Q: The target is a YCII-related domain-containing protein, or possibly one domain of it, with this sequence: MAYFVVTFGRGPRWSPDCPRRARDGWDEHAAFMDGLVRRGVVLLGGPLGDDVDEGPALVLVAADDAQAAASAFRGDPWHGTVLVTERVTRWTLWLGEPPAPA

The starting binder is an antibody Fv: VH: QVQLQQPGTELVNPGASLKMSCKTSGYSFTYYWIHWVKQTPGQGLEWIGAIFPYDGATSYSQKFKGKATLTTDTSSSTAYMQLSSLTSEDSAVYYCARENSFNLAYWGQGTSVTVSS VL: QIVLTQSPSSLAVSVGEKVTLSCKSSQSLVFVGRNGDLLAWYQQKSGRSPKLLLHWASTRASGVPDRFTGSGSGTDFTLTISSVKAEDLAVYYCQQSRSLPLTFGGGTKLEIK

The predicted pose of the binder on its target:
């Protein structure tokens, strides 16, 4: 089991000038992502930068490999629509401790 | 309107198994965890376990491992709990509830199970 | 697992009085990413299923009257009913969602004189 930083960018259904939590399918997206947190697959996540409605998103994932980390989001209704996976990068933790599972 | 519907009563013999249903409507079934909770008179509420219908992932309270088995049928938007090897200690009201942002916002009406002595 | 201890176990009050119910957790319920506590309060009337009153310690669920307020953080939480009504006769449970297994407090039975 290893840790991965997964970054998400704007997908083909991303609409400008829409609060992130008002976008179509937000409730189902949030429920799916909260489910991954409950399972300990997602440890941390959220939008990057000062503009939480428009900025990219980053998620810390616990998975066996990069393919498993990327595949964890396939059930998310925002996957490939509102958001796209831009990068999956293994992160070797040398400082601090990862968050406890929910 | 989110609804969870459960059968009202079940009378069963000791040693038997019982599979009870939690039929849902009014939301997208696969994205939300379904939790099961036992209530006995005087003992309050005990969490049994939960299932994530998207891929069938489950989590069980240690007390209920081997006693309860959680499944779903996505085509009918129904969650199931099977209780095995029933005893009088299994007589209780059993609730299903849908998780919403880490809370149990929507509850079924409960199934009252009586295991005949 | 996280143990929730509610007090008092029961109480009786008159209509219009203020009620304060306590829930204490054996571990912190703070969920850092959302700057909140994963503690919920439920009302259960006799013969009925539990009804969510409050979640995230202090956020009222839809349709819950404003006489119900929640407060506290970390390990100590309070449900307050500012002016009790006859319809508030029920058992009140706290419940934590910070970690599995989910656990409930033992309940506080509220009776109306």
């Amino acid at each position: 089991m290893a840790y991965f930083v997964v970054t998400f960018g704007r997908g083909p259904r991303w609409s400008p000038d829409c609060p992130r939590r008002a976008r179509d399918g937000w409730d189902e997206h949030a429920a799916f992502m909260d489910g991954l947190v409950r399972r300990g697959v997602v440890l941390l996540g959220g939008p990057l930068g000062d503009d939480v409605d428009e900025g990219p998103a980053l998620v810390l994932v616990a998975a066996d490999d990069a393919q498993a980390a990327a595949s964890a989001f396939r059930g998310d209704p925002w996957h490939g629509t509102v958001l796209v996976t831009e990068r999956v990068t293994r992160w070797t933790l040398w400082l601090g401790e990862p968050p406890a599972p929910a | 309107q989110v609804q969870l519907q459960q059968p009202g009563t079940e009378l069963v013999n000791p040693g038997a198994s019982l599979k009870m249903s939690c039929k849902t409507s009014g939301y997208s079934f696969t994205y939300y965890w379904i939790h099961w909770v036992k209530q006995t008179p005087g003992q309050g509420l005990e969490w049994i376990g939960a299932i994530f219908p998207y891929d069938g992932a489950t989590s069980y309270s240690q007390k209920f491992k081997g006693k309860a088995t959680l499944t779903t049928d996505t085509s009918s938007s129904t969650a199931y709990m099977q209780l095995s090897s029933l005893t009088s200690e299994d007589s209780a009201v059993y609730y299903c509830a849908r998780e919403n942002s880490f809370n149990l916002a929507y509850w079924g009406q409960g199934t009252s199970v009586t295991v005949s002595s | 697992q996280i143990v929730l201890t509610q007090s008092p176990s029961s109480l009786a009050v008159s209509v219009g009085e203020k009620v304060t119910l306590s829930c204490k957790s054996s571990q912190s319920l703070v969920f850092v990413g959302r700057n909140g506590d994963l503690l919920a309060w439920y009302q259960q009337k006799s013969g009925r299923s539990p009804k969510l009153l409050l979640h995230w310690a202090s956020t009222r669920a839809s349709g819950v009257p404003d006489r119900f307020t929640g407060s506290g953080s970390g390990t100590d939480f309070t449900l307050t009913i500012s002016s009790v009504k006859a319809e508030d006769l029920a058992v009140y449970y706290c419940q934590q969602s910070r970690s599995l297994p989910l656990t409930f407090g033992g309940g506080t039975k509220l009776e109306i004189k």

How does it sit?

A: All structures and binding effects here are model predictions, not experimental findings. Numbering runs sequentially along each chain, without an antibody scheme.

The Fv lies along a helical stretch of the target. Heavy-chain Tyr31, Tyr32, Phe52 and Tyr54 cover the end around target Glu28, Ala31 and Phe32. Further along, heavy-chain Trp33 and Phe102 and light-chain Phe31 and Leu100 surround target Gly35, Val37 and Arg38. Salt bridges join heavy-chain Glu99 to target Arg38, heavy-chain Asp55 to target Arg39, and light-chain Arg34 to target Asp34.

Q: What comes of heavy-chain Tyr32Val with light-chain Leu102Trp?

A: The tyrosine rests on target Ala31, and the leucine grazes target Arg38. The pair is predicted to be severely damaging. The model cannot place the binder reliably, and either the lost ring or the added bulk could be responsible.

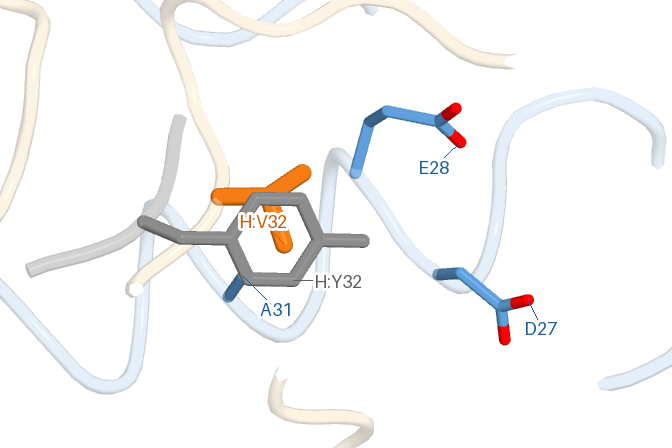
Heavy-chain Tyr32Val near target Asp27, Glu28 and Ala31, with the old side chain gray, the new one orange and target residues blue. These views use one predicted model apiece and draw its polar contacts as dashes; the text follows the consensus of the predictions, so the two can differ.

Q: What about heavy-chain Ala57Val?

A: This CDR-H2 alanine only just reaches target Arg39. The design is superior by the score and becomes the incumbent, the best so far and the base for further changes. Valine packs against that arginine, probably because its extra methyl groups reach the nonpolar part of the long side chain.

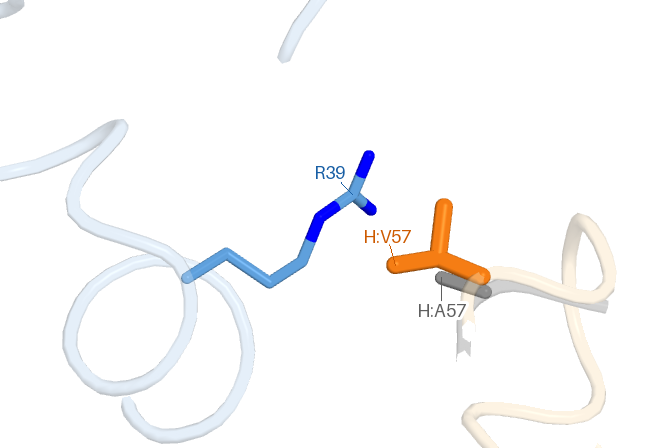
Heavy-chain Ala57Val beside target Arg39.

Q: How does heavy-chain Phe52Asn fare?

A: The phenylalanine lies against target Phe32. By the model, the variant is far less likely to bind than the incumbent. No dependable pose emerges, which suggests that a small polar amide cannot replace the hydrophobic contact between two rings.

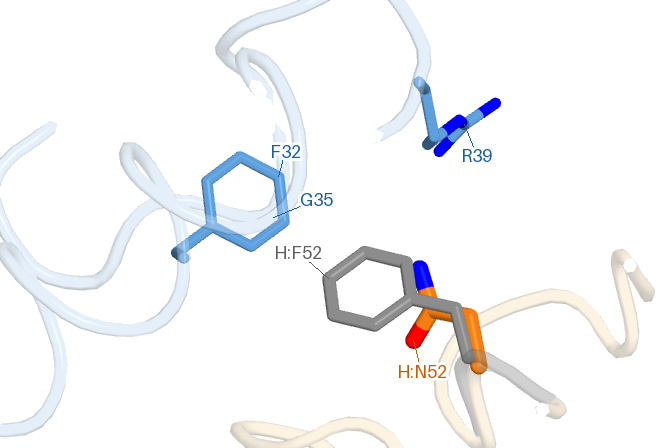
Heavy-chain Phe52Asn, laid onto the earlier pose, with target Phe32, Gly35 and Arg39.

Q: And heavy-chain Phe102Lys together with light-chain Arg98Leu?

A: The phenylalanine covers target Asp34, Val37 and Arg38, while the arginine hydrogen-bonds to the backbone of target Pro101. This design is far inferior by the score, and its placement is uncertain. Lysine would bring positive charge near target Arg38, and leucine has no side-chain hydrogen-bond donor, but the two effects cannot be separated.

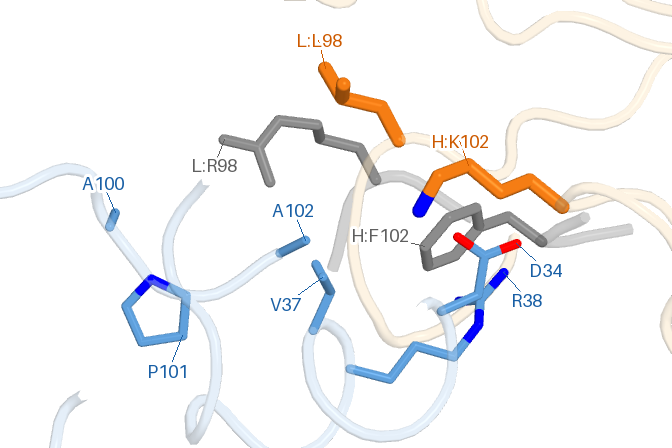
Heavy-chain Phe102Lys and light-chain Arg98Leu with target Asp34, Val37, Arg38 and Pro101.

Q: Suppose heavy-chain Tyr32Ala is paired with light-chain Leu102Tyr?

A: The original residues again meet target Ala31 and, faintly, target Arg38. Heavy damage is predicted, with no convincing arrangement of the complex. Like the earlier pair at these positions, this shrinks one side chain and enlarges the other, leaving the cause open.

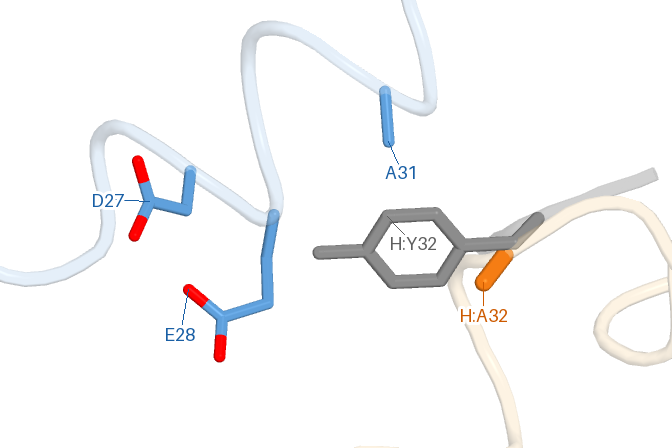
Heavy-chain Tyr32Ala near target Asp27, Glu28 and Ala31.

Q: What does heavy-chain Tyr31Ser do?

A: In the incumbent, this tyrosine contacts target Glu28, Phe32 and Pro77. The change makes binding much less likely, by the model. Serine merely brushes those residues and target Ala31, although heavy-chain Ser101 gains a hydrogen bond to target Asp34. Serine probably offers too little nonpolar surface for this patch.

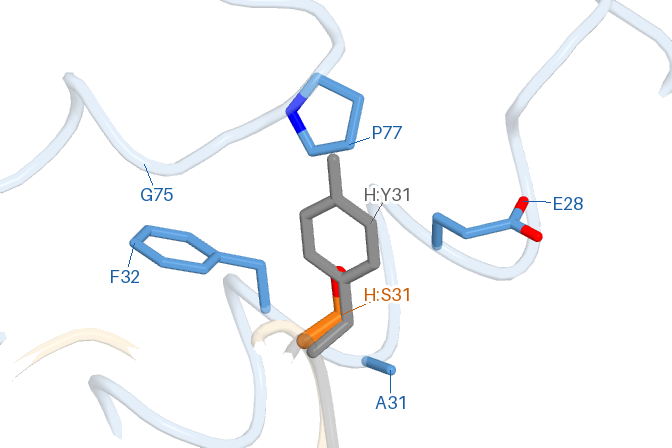
Heavy-chain Tyr31Ser with target Glu28, Ala31, Phe32 and Pro77.

Q: How about heavy-chain Tyr32Glu alone?

A: It replaces the ring over target Ala31 and is predicted to be very damaging. The model finds no trustworthy pose. Since nothing else changes, this position matters in itself. Glutamate plausibly covers the alanine poorly and may be repelled by target Asp27 and Glu28 nearby.

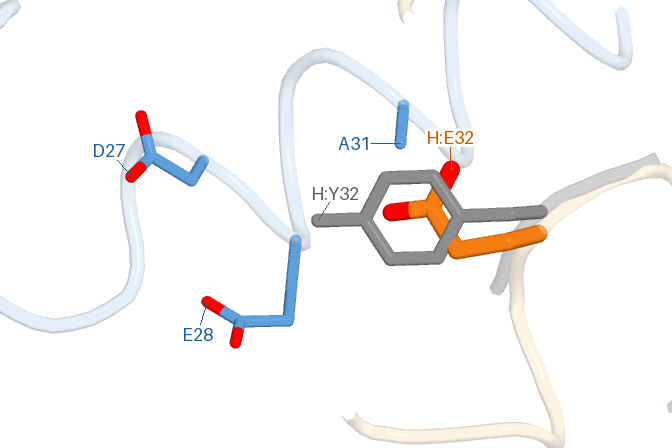
Heavy-chain Tyr32Glu, laid onto the earlier pose, near target Asp27, Glu28 and Ala31.

Q: What happens with light-chain Leu100Val?

A: This CDR-L3 leucine leans on target Arg38. By the score, the variant is inferior by a wide margin. Valine loses the arginine and only skims target Ala102. It is just as nonpolar in character but one carbon shorter, so reach seems to be the problem.

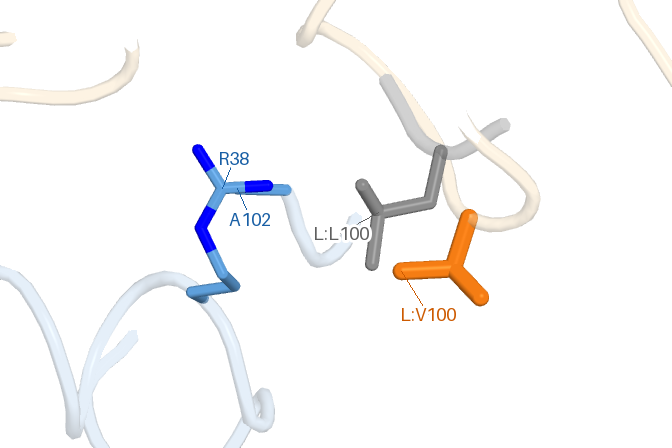
Light-chain Leu100Val with target Arg38 and Ala102.

Q: And light-chain Phe31Tyr?

A: The CDR-L1 phenylalanine touches target Val37 and Ala102. The design is inferior by the score. Tyrosine keeps the valine contact but not the alanine one, and light-chain Arg98 loses its hydrogen bond to target Pro101. The added hydroxyl may displace the target's C-terminal tail.

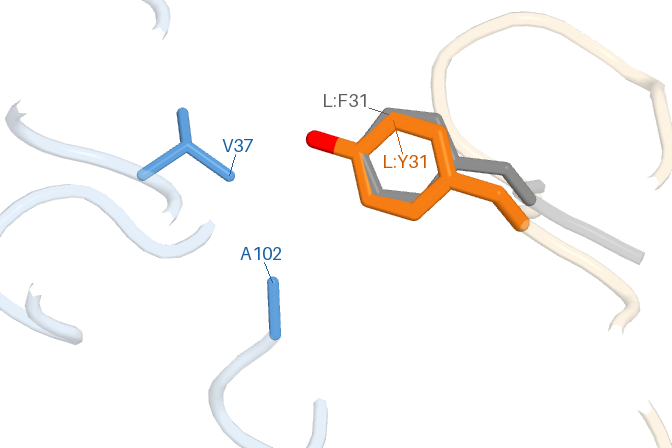
Light-chain Phe31Tyr with target Val37 and Ala102.

Q: What if heavy-chain Tyr32Glu comes with light-chain Leu100Phe?

A: The old side chains sit against target Ala31 and Arg38, respectively. The model rates this combination far less likely to bind. Phenylalanine maintains the arginine contact, but glutamate hardly meets the alanine, and heavy-chain Trp33 comes away from target Gly35. The glutamate is predicted to be very damaging alone, so this says little about the phenylalanine.

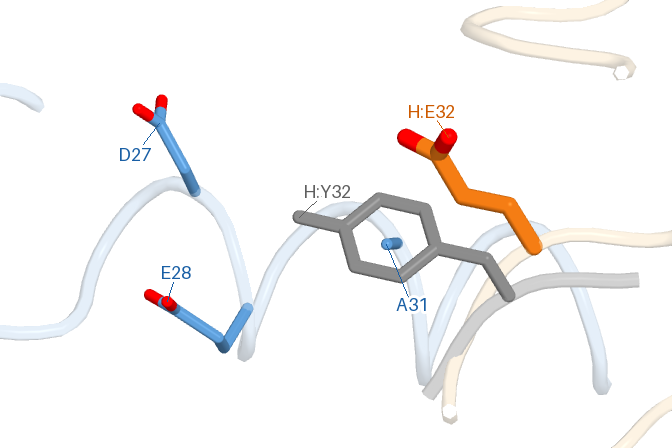
Heavy-chain Tyr32Glu with target Asp27, Glu28 and Ala31.

Q: How do heavy-chain Tyr31Phe and Glu99Gly do together?

A: The tyrosine packs against target Glu28, Phe32 and Pro77, and the glutamate both lies along target Arg38 and forms a salt bridge with it. The result is greatly inferior by the score, with no settled pose. Losing the salt bridge is the likelier cause, since phenylalanine keeps the ring, but neither change is tested alone.

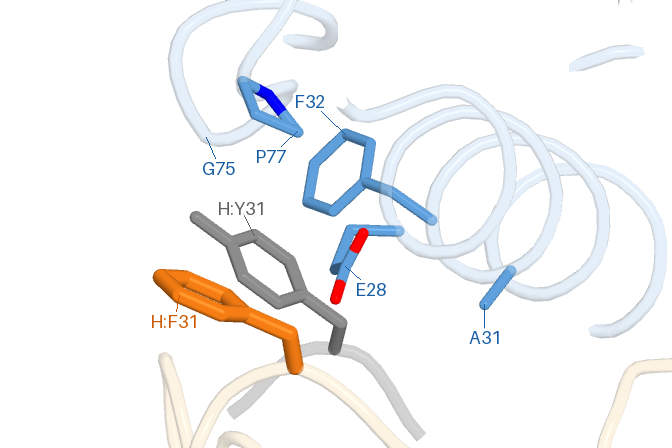
Heavy-chain Tyr31Phe, laid onto the earlier pose, with target Glu28, Phe32 and Pro77.

Q: What about light-chain Leu102Ile by itself?

A: The leucine makes only glancing contact with target Arg38. The change is predicted to be damaging. Isoleucine touches the arginine just as lightly, so the contacts do not explain the result.

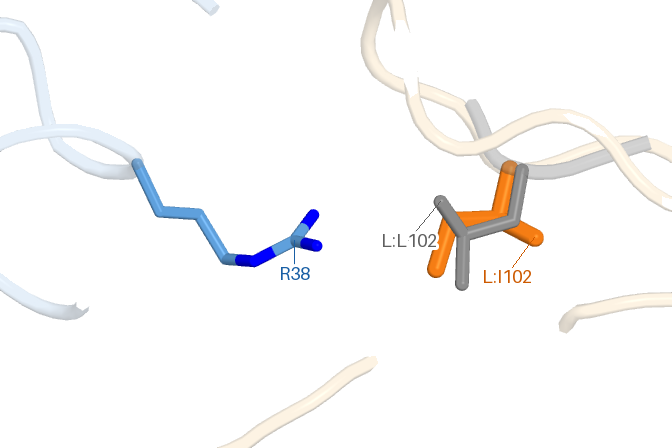
Light-chain Leu102Ile beside target Arg38.

Q: What follows from heavy-chain Ser28His with light-chain Phe31Thr?

A: The serine grazes target Glu28, and the phenylalanine covers target Val37 and Ala102. Binding is much less likely, by the model. Histidine packs against the glutamate, heavy-chain Ser101 hydrogen-bonds to target Asp34, and light-chain Val32 meets target Leu44. However, threonine holds no lasting contact, and the bond from light-chain Arg98 to target Pro101 disappears. The missing ring may outweigh the gains, though the pairing prevents a firm assignment.

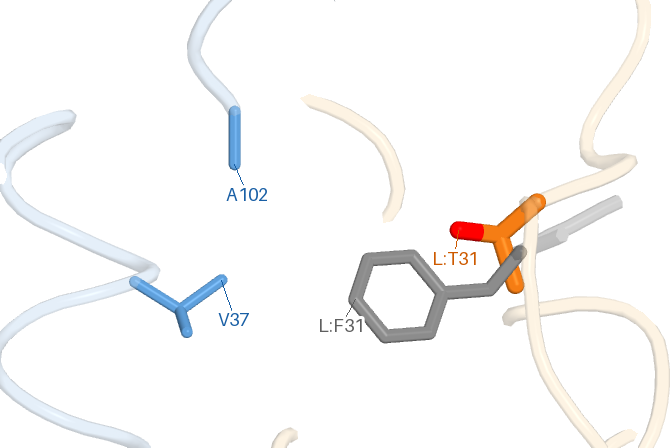
Light-chain Phe31Thr with target Val37 and Ala102.

Q: And light-chain Ser97Gly?

A: This CDR-L3 serine scarcely contacts target Arg38. The change is predicted to be advantageous, and the design becomes the incumbent, retaining heavy-chain Val57. The glycine backbone now hydrogen-bonds to that arginine. Removing the side chain probably provides the room or flexibility for this approach.

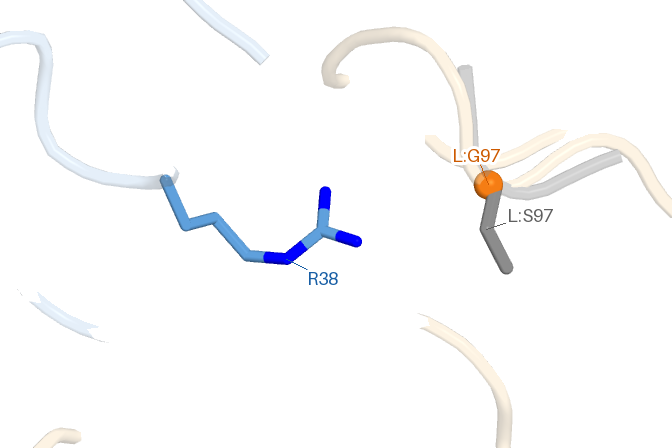
Light-chain Ser97Gly beside target Arg38.

Q: How does heavy-chain Tyr32Arg turn out?

A: The tyrosine still rests on target Ala31. Against the new incumbent, the variant is far inferior by the score. Arginine also packs against the alanine, so contacts alone do not account for the drop. With both charges faring badly, the position may need the shape of a rigid, neutral ring.

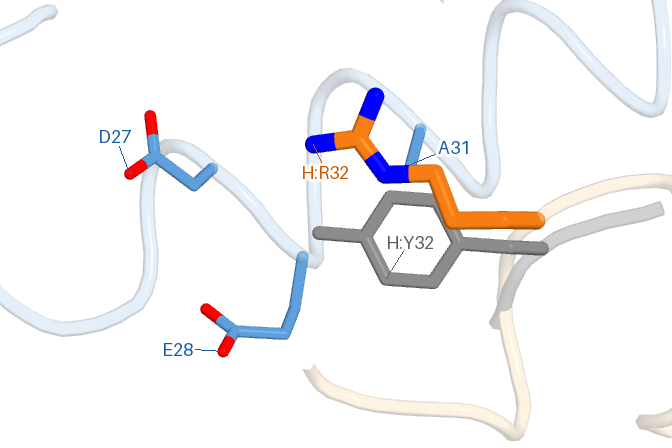
Heavy-chain Tyr32Arg near target Asp27, Glu28 and Ala31.

Q: What does light-chain Gly97Tyr bring?

A: The glycine makes the backbone hydrogen bond to target Arg38. Its replacement is predicted to be highly damaging, and the binder's position becomes uncertain. A large ring probably crowds the arginine or constrains the loop, consistent with glycine outperforming serine.

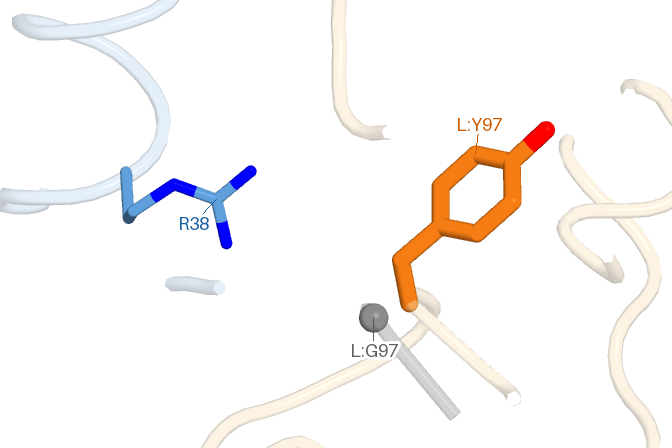
Light-chain Gly97Tyr beside target Arg38.

Q: And heavy-chain Tyr31Pro with heavy-chain Trp33Phe?

A: The tyrosine contacts target Glu28, Phe32 and Pro77, while the tryptophan now packs only against target Arg39. This design is more likely to bind, by the model, and takes over as the incumbent. Proline keeps target Glu28 and Phe32, and phenylalanine spans target Gly35, Arg38 and Arg39. Heavy-chain Phe52 also gains target Arg39, and light-chain Phe31 gains target Ala102. The smaller aromatic ring may seat better against the helix, while proline supplies nonpolar surface that serine lacks. Neither change can be credited individually.

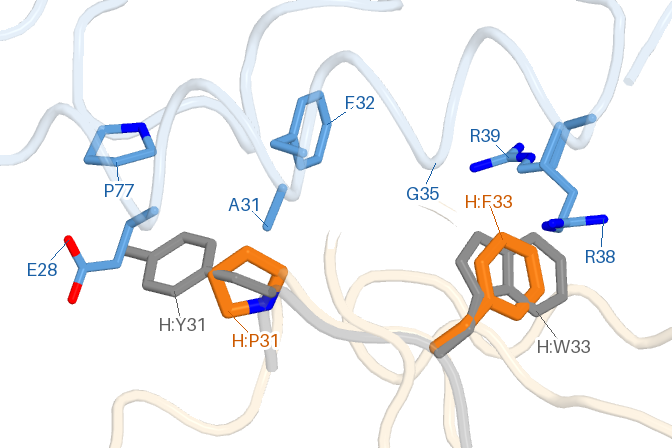
Heavy-chain Tyr31Pro and Trp33Phe with target Glu28, Phe32, Gly35, Arg38 and Arg39.

Q: Which design is best overall?

A: The one carrying heavy-chain Tyr31Pro, Trp33Phe and Ala57Val with light-chain Ser97Gly. It is far superior to the start by the score, and its interface is predicted with confidence. Its sequence is: VH: QVQLQQPGTELVNPGASLKMSCKTSGYSFTPYFIHWVKQTPGQGLEWIGAIFPYDGVTSYSQKFKGKATLTTDTSSSTAYMQLSSLTSEDSAVYYCARENSFNLAYWGQGTSVTVSS VL: QIVLTQSPSSLAVSVGEKVTLSCKSSQSLVFVGRNGDLLAWYQQKSGRSPKLLLHWASTRASGVPDRFTGSGSGTDFTLTISSVKAEDLAVYYCQQGRSLPLTFGGGTKLEIK

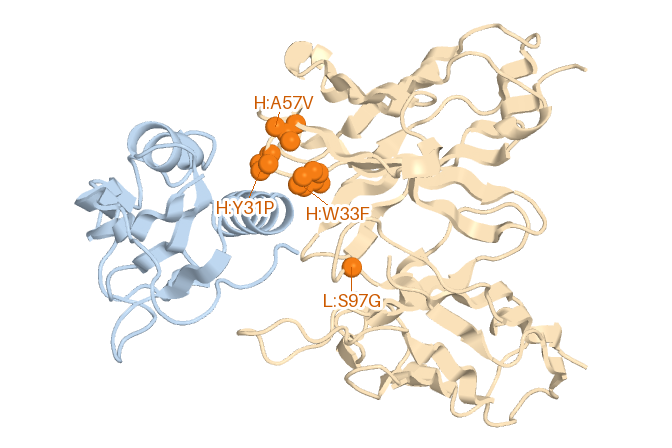
The final complex, with the target pale blue, the binder pale orange and side chains that differ from the start as orange spheres.

Q: What does this target want from a binder?

A: The predictions favor close nonpolar packing along the helix, with charges matched to its exposed side chains. Target Arg38 is central. The favored arrangement gives it an acid at heavy-chain 99, rings at heavy-chain 33 and 102, leucine's reach at light-chain 100, and glycine at light-chain 97 for a backbone hydrogen bond. Target Arg39 takes a salt bridge from heavy-chain Asp55 and packing from heavy-chain Val57, while target Asp34 pairs with light-chain Arg34.

Around target Ala31 and Phe32, the predictions favor tyrosine at heavy-chain 32, phenylalanine at heavy-chain 52, and nonpolar surface at heavy-chain 31, where proline serves in combination with heavy-chain Phe33. Heavy-chain Tyr54 adds packing and a hydrogen bond to the backbone of target Gly75. Light-chain Phe31 covers target Val37 and, with light-chain Arg98, holds the tail. Support is weaker for residues that are never changed, or changed only in pairs.

The model disfavors either charge at heavy-chain 32, small polar residues at heavy-chain 31 or 52, a shorter side chain at light-chain 100, and bulk at light-chain 97. Even tyrosine at light-chain 31 and isoleucine at light-chain 102 are predicted to be damaging, so chemical similarity does not make a change safe here.